# Mutations in a minibinder against a DUF995 domain-containing protein

The starting design was a 69-residue helical minibinder that lay with helices 3 and 4 against a DUF995 domain-containing protein from Betaproteobacteria.

Target: MNKLALSALIAMTMFSAIAQDRAFLSKSEVEALANGKKWNHVRSPDQHKVLWDLRSGGNLFANNFSSNSSDTGSWLVNDIGQLCVKWRGRSVNRCVAVLKEGDKFKLVDSADLNGQYADLSVE

Starting design: MSLAEKNAKSLGEILEKITSPEQKEAVIEIYEGIKSDEKRENALRSLRLSVGNPKALDSAIKYLKKQQQ

In silico complex, binder last:
């Protein structure tokens, strides 16, 4: 078996597996991932490391460790499975979808599913 | 109700919210191109996230076409 044939086979199987392992979480799955949990994520544009402490009852406490800042607000999961946050003093909610890609989770802006993602880890 | 029946109803609901004939055709083509009921359910979830905004729906259609390649 020559090296070119083996390499082509491996590449084809990896691409196929990656394409089949991507799915957005449902409402109940996002609720289970969020409620009483801490979400660590790295924002794709600026690579800022952010923590969202998603308290049971809907309170949100957030830290941006890259800018040494914090914020508070509220969170909920809406009927289409987006986690929506409302920061204190703001009138506009921001909503994100959760993508499962293999064993990893990513936050995705629902307005652009082809946009940039934030890698997510949950504690 | 079976997953196939749930998917068919969900597709109908999504199509009713789309005003662009071109976007309707793309959604139908994507759906018909998927053989698995489980994968159809996943595709419909992606579309439902985006169907209320035509620009967001274009992004979702592109996303799903890339997954089929």
């Amino acid at each position: 078996m020559n090296k070119l044939a083996l390499s082509a086979l491996i590449a084809m199987t990896m691409f196929s597996a990656i394409a089949q392992d991507r799915a957005f979480l449902s409402k109940s799955e996002v609720e289970a991932l969020a409620n009483g949990k801490k979400w660590n994520h790295v924002r794709s544009p600026d690579q800022h490391k952010v923590l969202w402490d998603l308290r049971s009852g809907g309170n949100l406490f957030a830290n941006n460790f890259s800018s040494n800042s914090s914020d508070t607000g509220s969170w909920l999961v809406n009927d289409i499975g987006q986690l929506c946050v409302k920061w204190r003093g703001r009138s506009v909610n921001r909503c994100v979808a959760v993508l499962k890609e293999g064993d990893k989770f990513k936050l995705v802006d629902s307005a652009d599913l082809n946009g940039q993602y934030a890698d997510l880890s949950v504690e | 109700m079976s997953l196939a029946e749930k998917n068919a109803k969900s597709l109908g609901e999504i199509l009713e919210k789309i005003t662009s004939p071109e976007q309707k055709e793309a959604v139908i083509e994507i759906y018909e191109g998927i053989k698995s009921d489980e994968k159809r359910e996943n595709a419909l979830r992606s579309l439902r996230l985006s169907v209320g905004n035509p620009k967001a729906l274009d992004s979702a259609i592109k996303y799903l076409k890339k997954q089929q390649q």

On helix 3, binder R45, S46 and L49 gathered around the target's strand residue F24. On helix 4, binder Y63 also touched F24, while A56 and S59 met the target's A111–N114 loop. All structures and changes in binding were computational predictions, and none was checked by measurement. Each mutant was built on the best design so far, called the working design, and compared with it. Mutations always refer to the binder.

1. R45W and Y63A changed both helices. R45 had hydrogen-bonded to the backbone of target F24 and touched F24 and S26, while Y63 had rested against target R22, F24 and L113. The predicted advantage lay heavily with the working design. No reliable pose emerged, perhaps because F24 lost its usual partners on both helices at once.

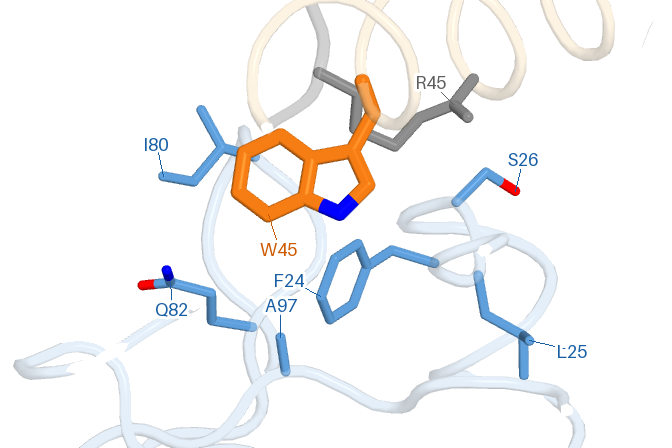
R45W near target F24, L25 and S26, with the old side chain gray, the new one orange and target residues blue. Only one of the repeated predictions is pictured each time, with dashes for its possible hydrogen bonds; the text counts only contacts that most of the models share.

2. R45N shortened the arginine that reached target F24 and S26, and K62Q replaced a helix 4 lysine that grazed target N114. The pair was predicted to disfavor binding strongly. The mutant could not be placed with confidence. Asparagine probably lacked the reach for arginine's backbone hydrogen bond, although K62Q may have contributed.

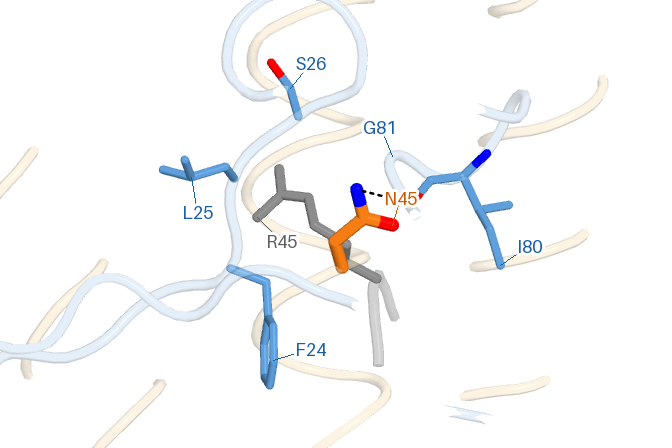
R45N near target F24, L25 and S26.

3. K66H and Q67R altered the end of helix 4, where the old residues had brushed target N114 and R22, respectively. Predicted affinity fell sharply. The binding mode became uncertain, which such light contacts did not readily explain. Repulsion between the new arginine and target R22 was one possibility.

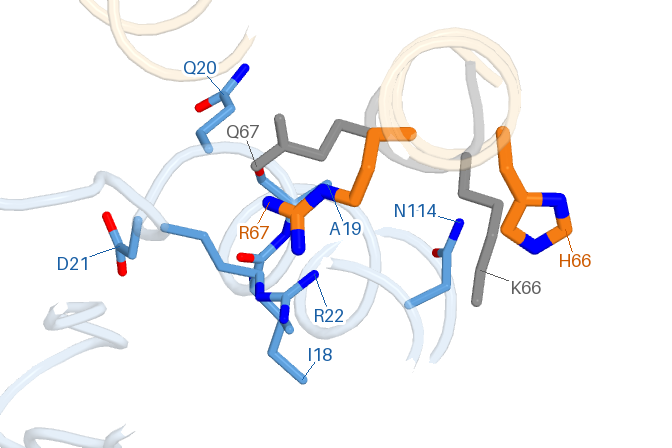
Q67R and K66H laid onto the earlier pose, near target Q20, R22 and N114.

4. K39R changed a helix 3 lysine lying against target Q20, and S59E changed a serine hydrogen-bonded to target D112, L113 and N114. Together they rendered the modelled binder far less sticky. There was no dependable pose. Glutamate could have crowded the loop and repelled D112, but its effect was not separated from that of K39R.

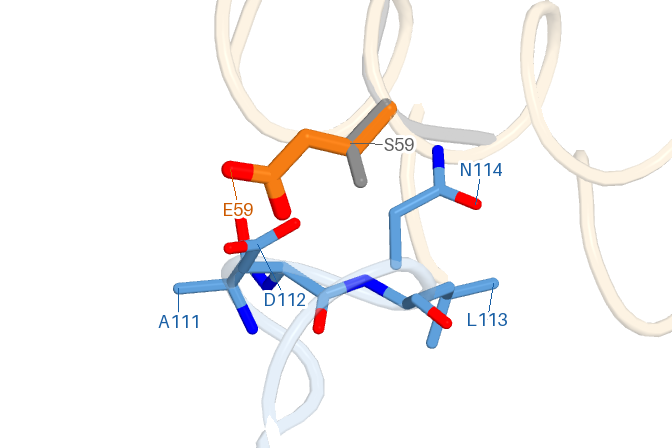
S59E laid onto the earlier pose, beside target A111, D112, L113 and N114.

5. L49F and S50M enlarged neighbors on helix 3. L49 had nestled among target F24, I80, Q82 and A97, and S50 had skimmed target S110 and L113. The computed comparison favored the working design by a wide margin. No convincing complex formed, suggesting too little room for one or both larger side chains.

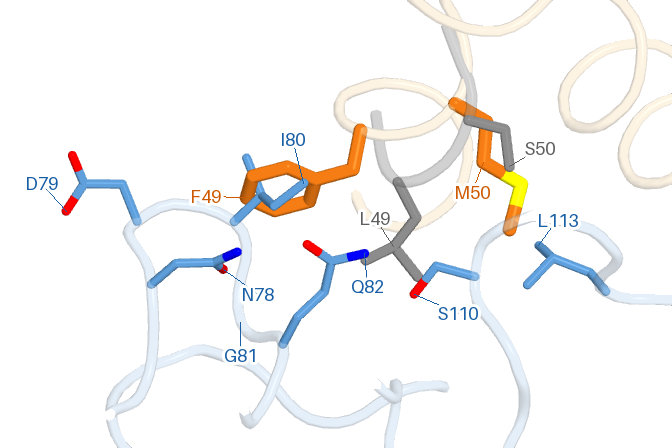
L49F and S50M laid onto the earlier pose, near target I80, Q82, S110 and L113.

6. K39L put a hydrophobic residue in place of the lysine touching target Q20. It was predicted to be highly unfavorable for binding. The pose was no longer well defined. Leucine may have suited this polar edge poorly, though the lone contact hardly accounted for so large an effect.

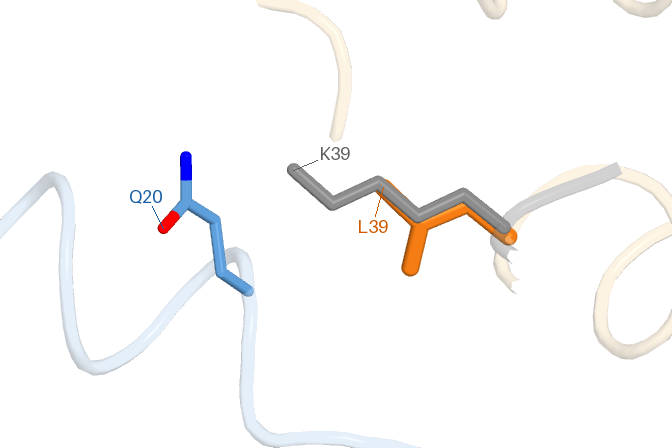
K39L laid onto the earlier pose, beside target Q20.

7. K62S trimmed the lysine that grazed target N114, and Y63W enlarged the ring lying against target R22, F24 and L113. Predicted affinity rose, and this mutant became the working design. S62 still only brushed N114. W63 kept the tyrosine's partners, added target L99 and N114, and hydrogen-bonded to target Y117. The broader ring plausibly covered more hydrophobic surface, but neither mutation was tested alone.

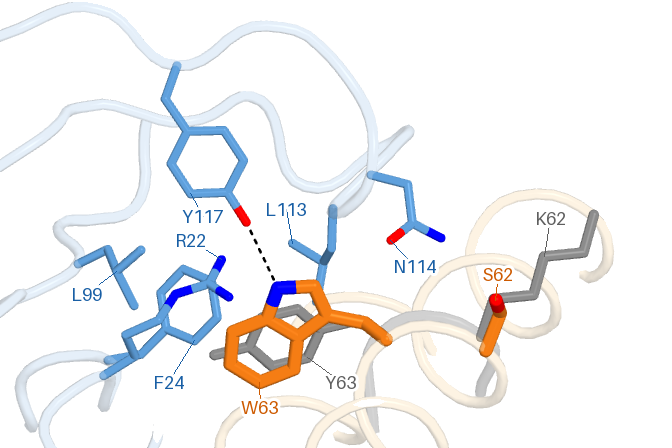
Y63W and K62S with target R22, F24, L99, L113, N114 and Y117.

8. S46A removed the hydroxyl from a helix 3 residue set against target F24. It made the binder stickier in the prediction and was carried forward. A46 still touched F24, while binder W63 lost its packing against target N114. Alanine probably offered the phenyl ring a better nonpolar partner, and it also tends to stabilize helices.

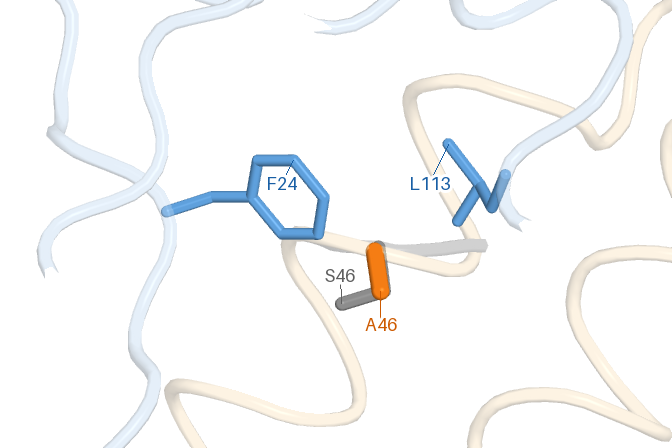
S46A beside target F24 and L113.

9. S62G removed a side chain that had only light contact with target N114. The working design held a large predicted advantage. G62 made no lasting target contact, although binder S50 gained a hydrogen bond to the backbone of target S110. These changes explained little, and glycine may instead have loosened helix 4.

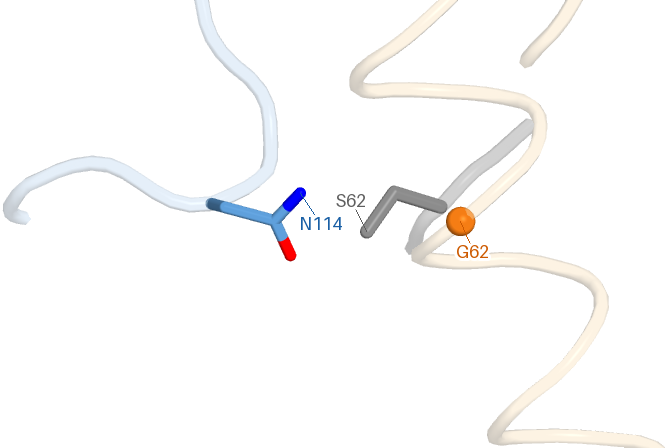
S62G near target N114.

10. S50T added a methyl group to the serine skimming target S110 and L113. W63F reduced the ring that touched target F24, L99 and L113 and hydrogen-bonded to Y117. The pair was predicted to favor binding, and both mutations joined the working design. T50 packed against L113, and F63 against R22, F24 and L99. Binder Q67 gained a hydrogen bond to the target R22 backbone, while those from binder S59 to D112 and binder K66 to N114 disappeared, as did the one to Y117. Better nonpolar fit may have outweighed these losses, with threonine taking over L113 from the ring.

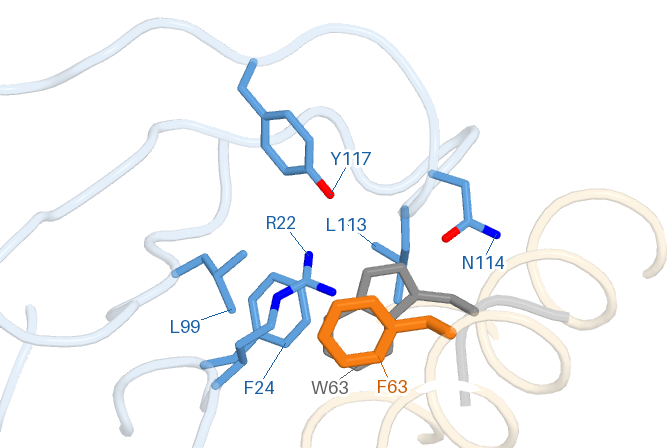
W63F among target R22, F24, L99, L113, N114 and Y117.

11. A46M lengthened the alanine against target F24, and F63Y added a hydroxyl to the ring touching target R22, F24 and L99. Computed affinity dropped steeply. No trustworthy pose remained. Methionine may have overfilled a space suited to small residues, and the hydroxyl may have carried its own cost.

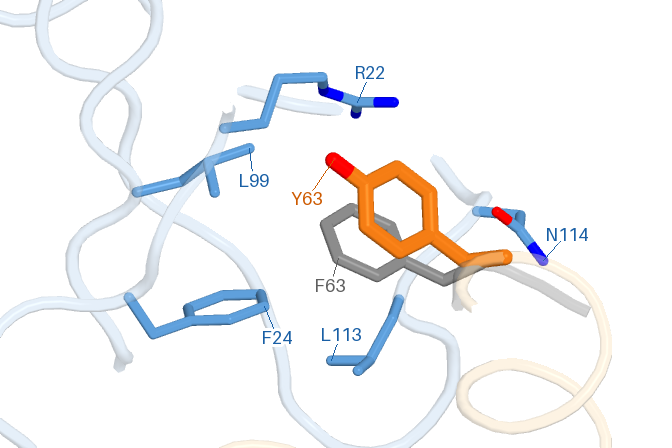
F63Y laid onto the earlier pose, near target R22, F24 and L99.

12. A60W placed a large ring on helix 4 where alanine had only just reached target L113. The binder was predicted to become much less sticky. It found no settled position on the target. The alanine's sparse contact evidently did not mean there was space for tryptophan, which likely held the surfaces apart.

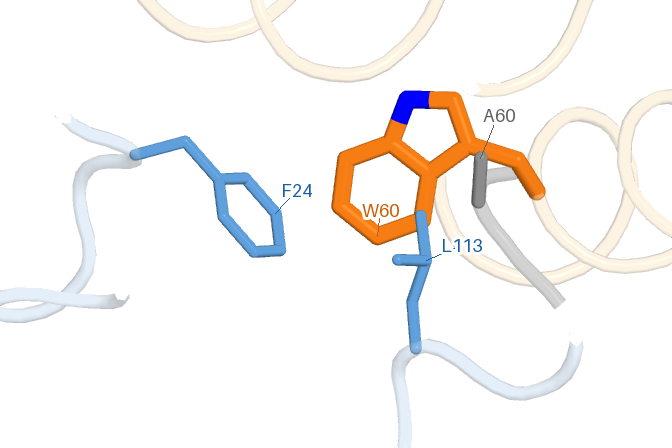
A60W near target F24 and L113.

13. R48L replaced a helix 3 arginine that now only grazed target I80, and L49A cut back the leucine among target F24, I80, Q82 and A97. The prediction strongly preferred the working design. The mutant's placement was unreliable. Alanine probably left the leucine's niche empty, though R48L could have shared the blame.

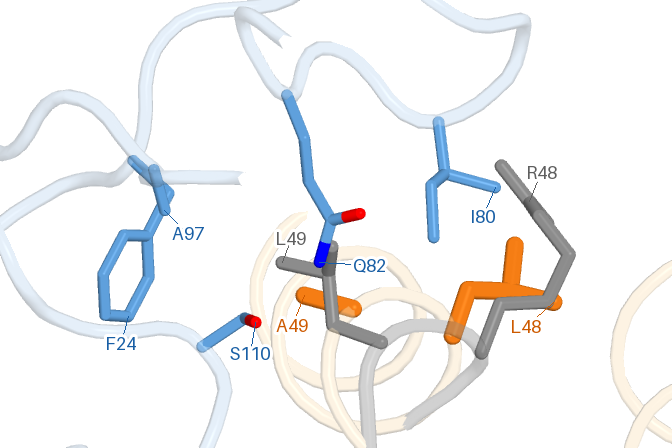
L49A and R48L near target F24, I80, Q82 and A97.

14. F63M exchanged the ring against target R22, F24 and L99 for a flexible chain, and Q67R replaced the glutamine hydrogen-bonded to the R22 backbone. The combination weighed heavily against predicted binding. No clear binding mode survived. Loss of flat aromatic packing and added positive charge near R22 were both plausible causes.

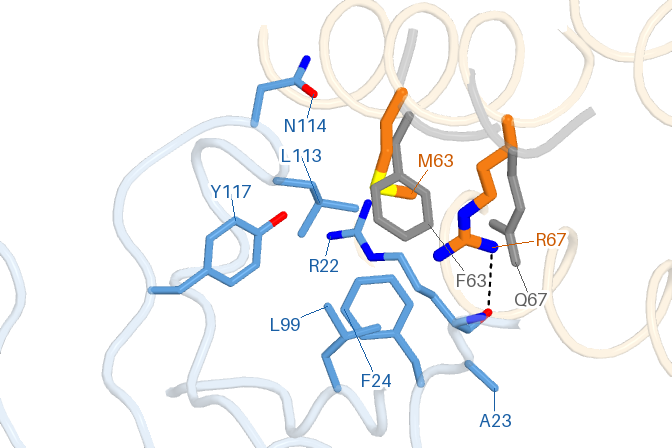
F63M and Q67R near target R22, F24 and L99.

15. N42H introduced a ring on helix 3 where asparagine had lain against target A23. Expected affinity fell, and the working design was kept. H42 still touched A23, and binder R45 gained a salt bridge with target E29. The contacts gave no clear reason for the decline.

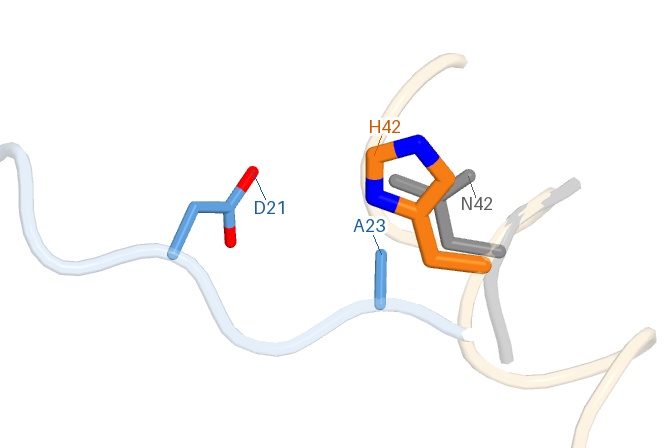
N42H beside target D21 and A23.

16. K55A changed a helix 4 lysine with no consistent target contact, and F63Y again modified the ring against target R22, F24 and L99. The modelled binder became considerably less sticky. A55 made no steady contact either, and Y63 touched L113 in place of L99. Binder S59 traded packing on target D112 for hydrogen bonds to D112 and the N114 backbone, while binder Q67 lost its bond to R22. The hydroxyl may have steered the ring away from L99, although an indirect effect of K55A remained possible.

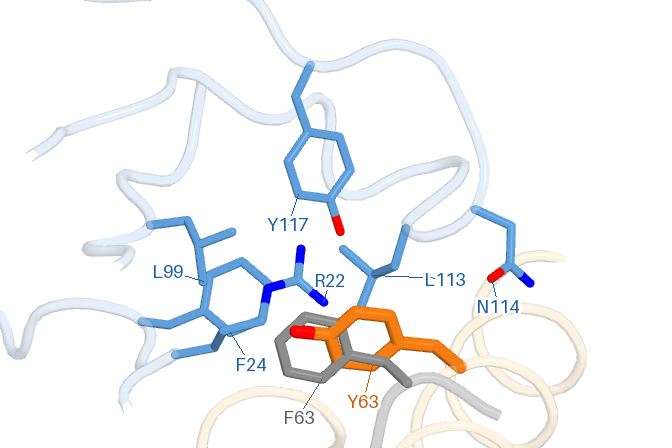
F63Y among target R22, F24, L99 and L113.

17. A56T and S62F enlarged helix 4 residues that had, respectively, packed on target A111 and brushed target N114. The predicted advantage went decisively to the working design. The binder shifted, leaving T56 grazing target R22 and F62 without a regular partner. Binder R45 lost target L25, and binder F63 lost L99. The extra bulk may have prevented helix 4 from seating against the loop.

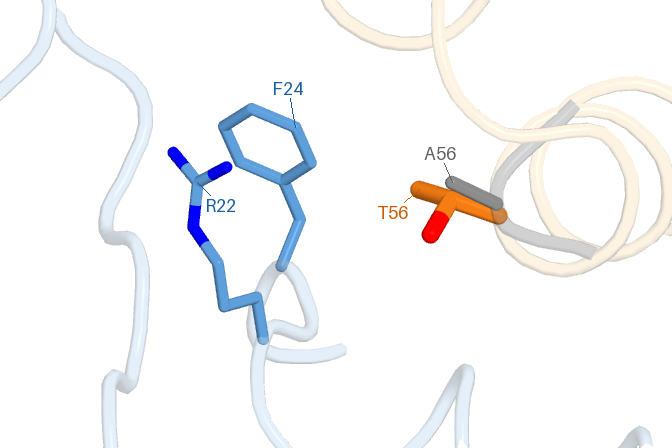
A56T near target R22 and F24, with the old binder laid onto the new pose.

18. F63A removed the ring that lay against target R22, F24 and L99. This was predicted to disfavor binding severely. The mutant had no credible pose. As the only mutation, it showed the importance of this side chain, probably as cover for the hydrophobic surface around F24 and L99.

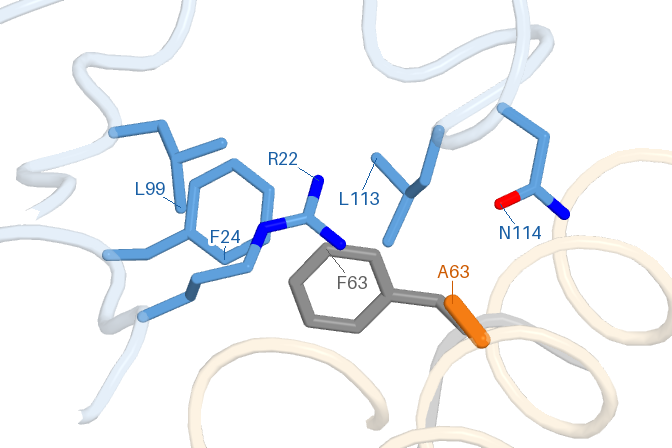
F63A laid onto the earlier pose, near target R22, F24 and L99.

The best design overall was mutant 10, which carried S46A, S50T, K62S and Y63F relative to the start. It had a confidently modelled interface and was predicted to bind far better than the starting design.

Final design: MSLAEKNAKSLGEILEKITSPEQKEAVIEIYEGIKSDEKRENALRALRLTVGNPKALDSAISFLKKQQQ

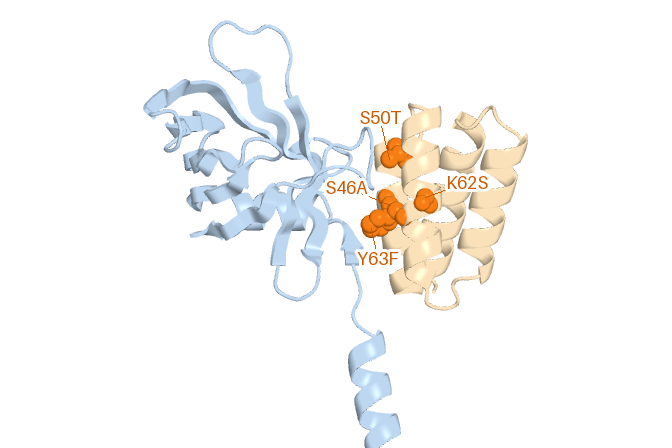
The final complex, with the target pale blue, the binder pale orange and side chains that differ from the start as orange spheres.

The predictions favored a binder that enclosed target F24 with closely fitted side chains. That meant an aromatic ring at binder position 63 reaching target L99, with phenylalanine in the best combination, along with alanine at 46 and leucine at 49 facing target F24, I80, Q82 and A97. Binder T50 covered target L113, while small residues at 56, 59 and 60 let helix 4 approach the A111–N114 loop. Binder R45, S59 and Q67 supplied hydrogen bonds to the target backbone.

Among single mutations, the predictions argued against alanine at 63, tryptophan at 60, glycine at 62, leucine at 39 and, less strongly, histidine at 42. Evidence from pairs, which was less certain, argued against replacing R45, resizing L49, enlarging A46 or A56, or placing like charges near target D112 or R22.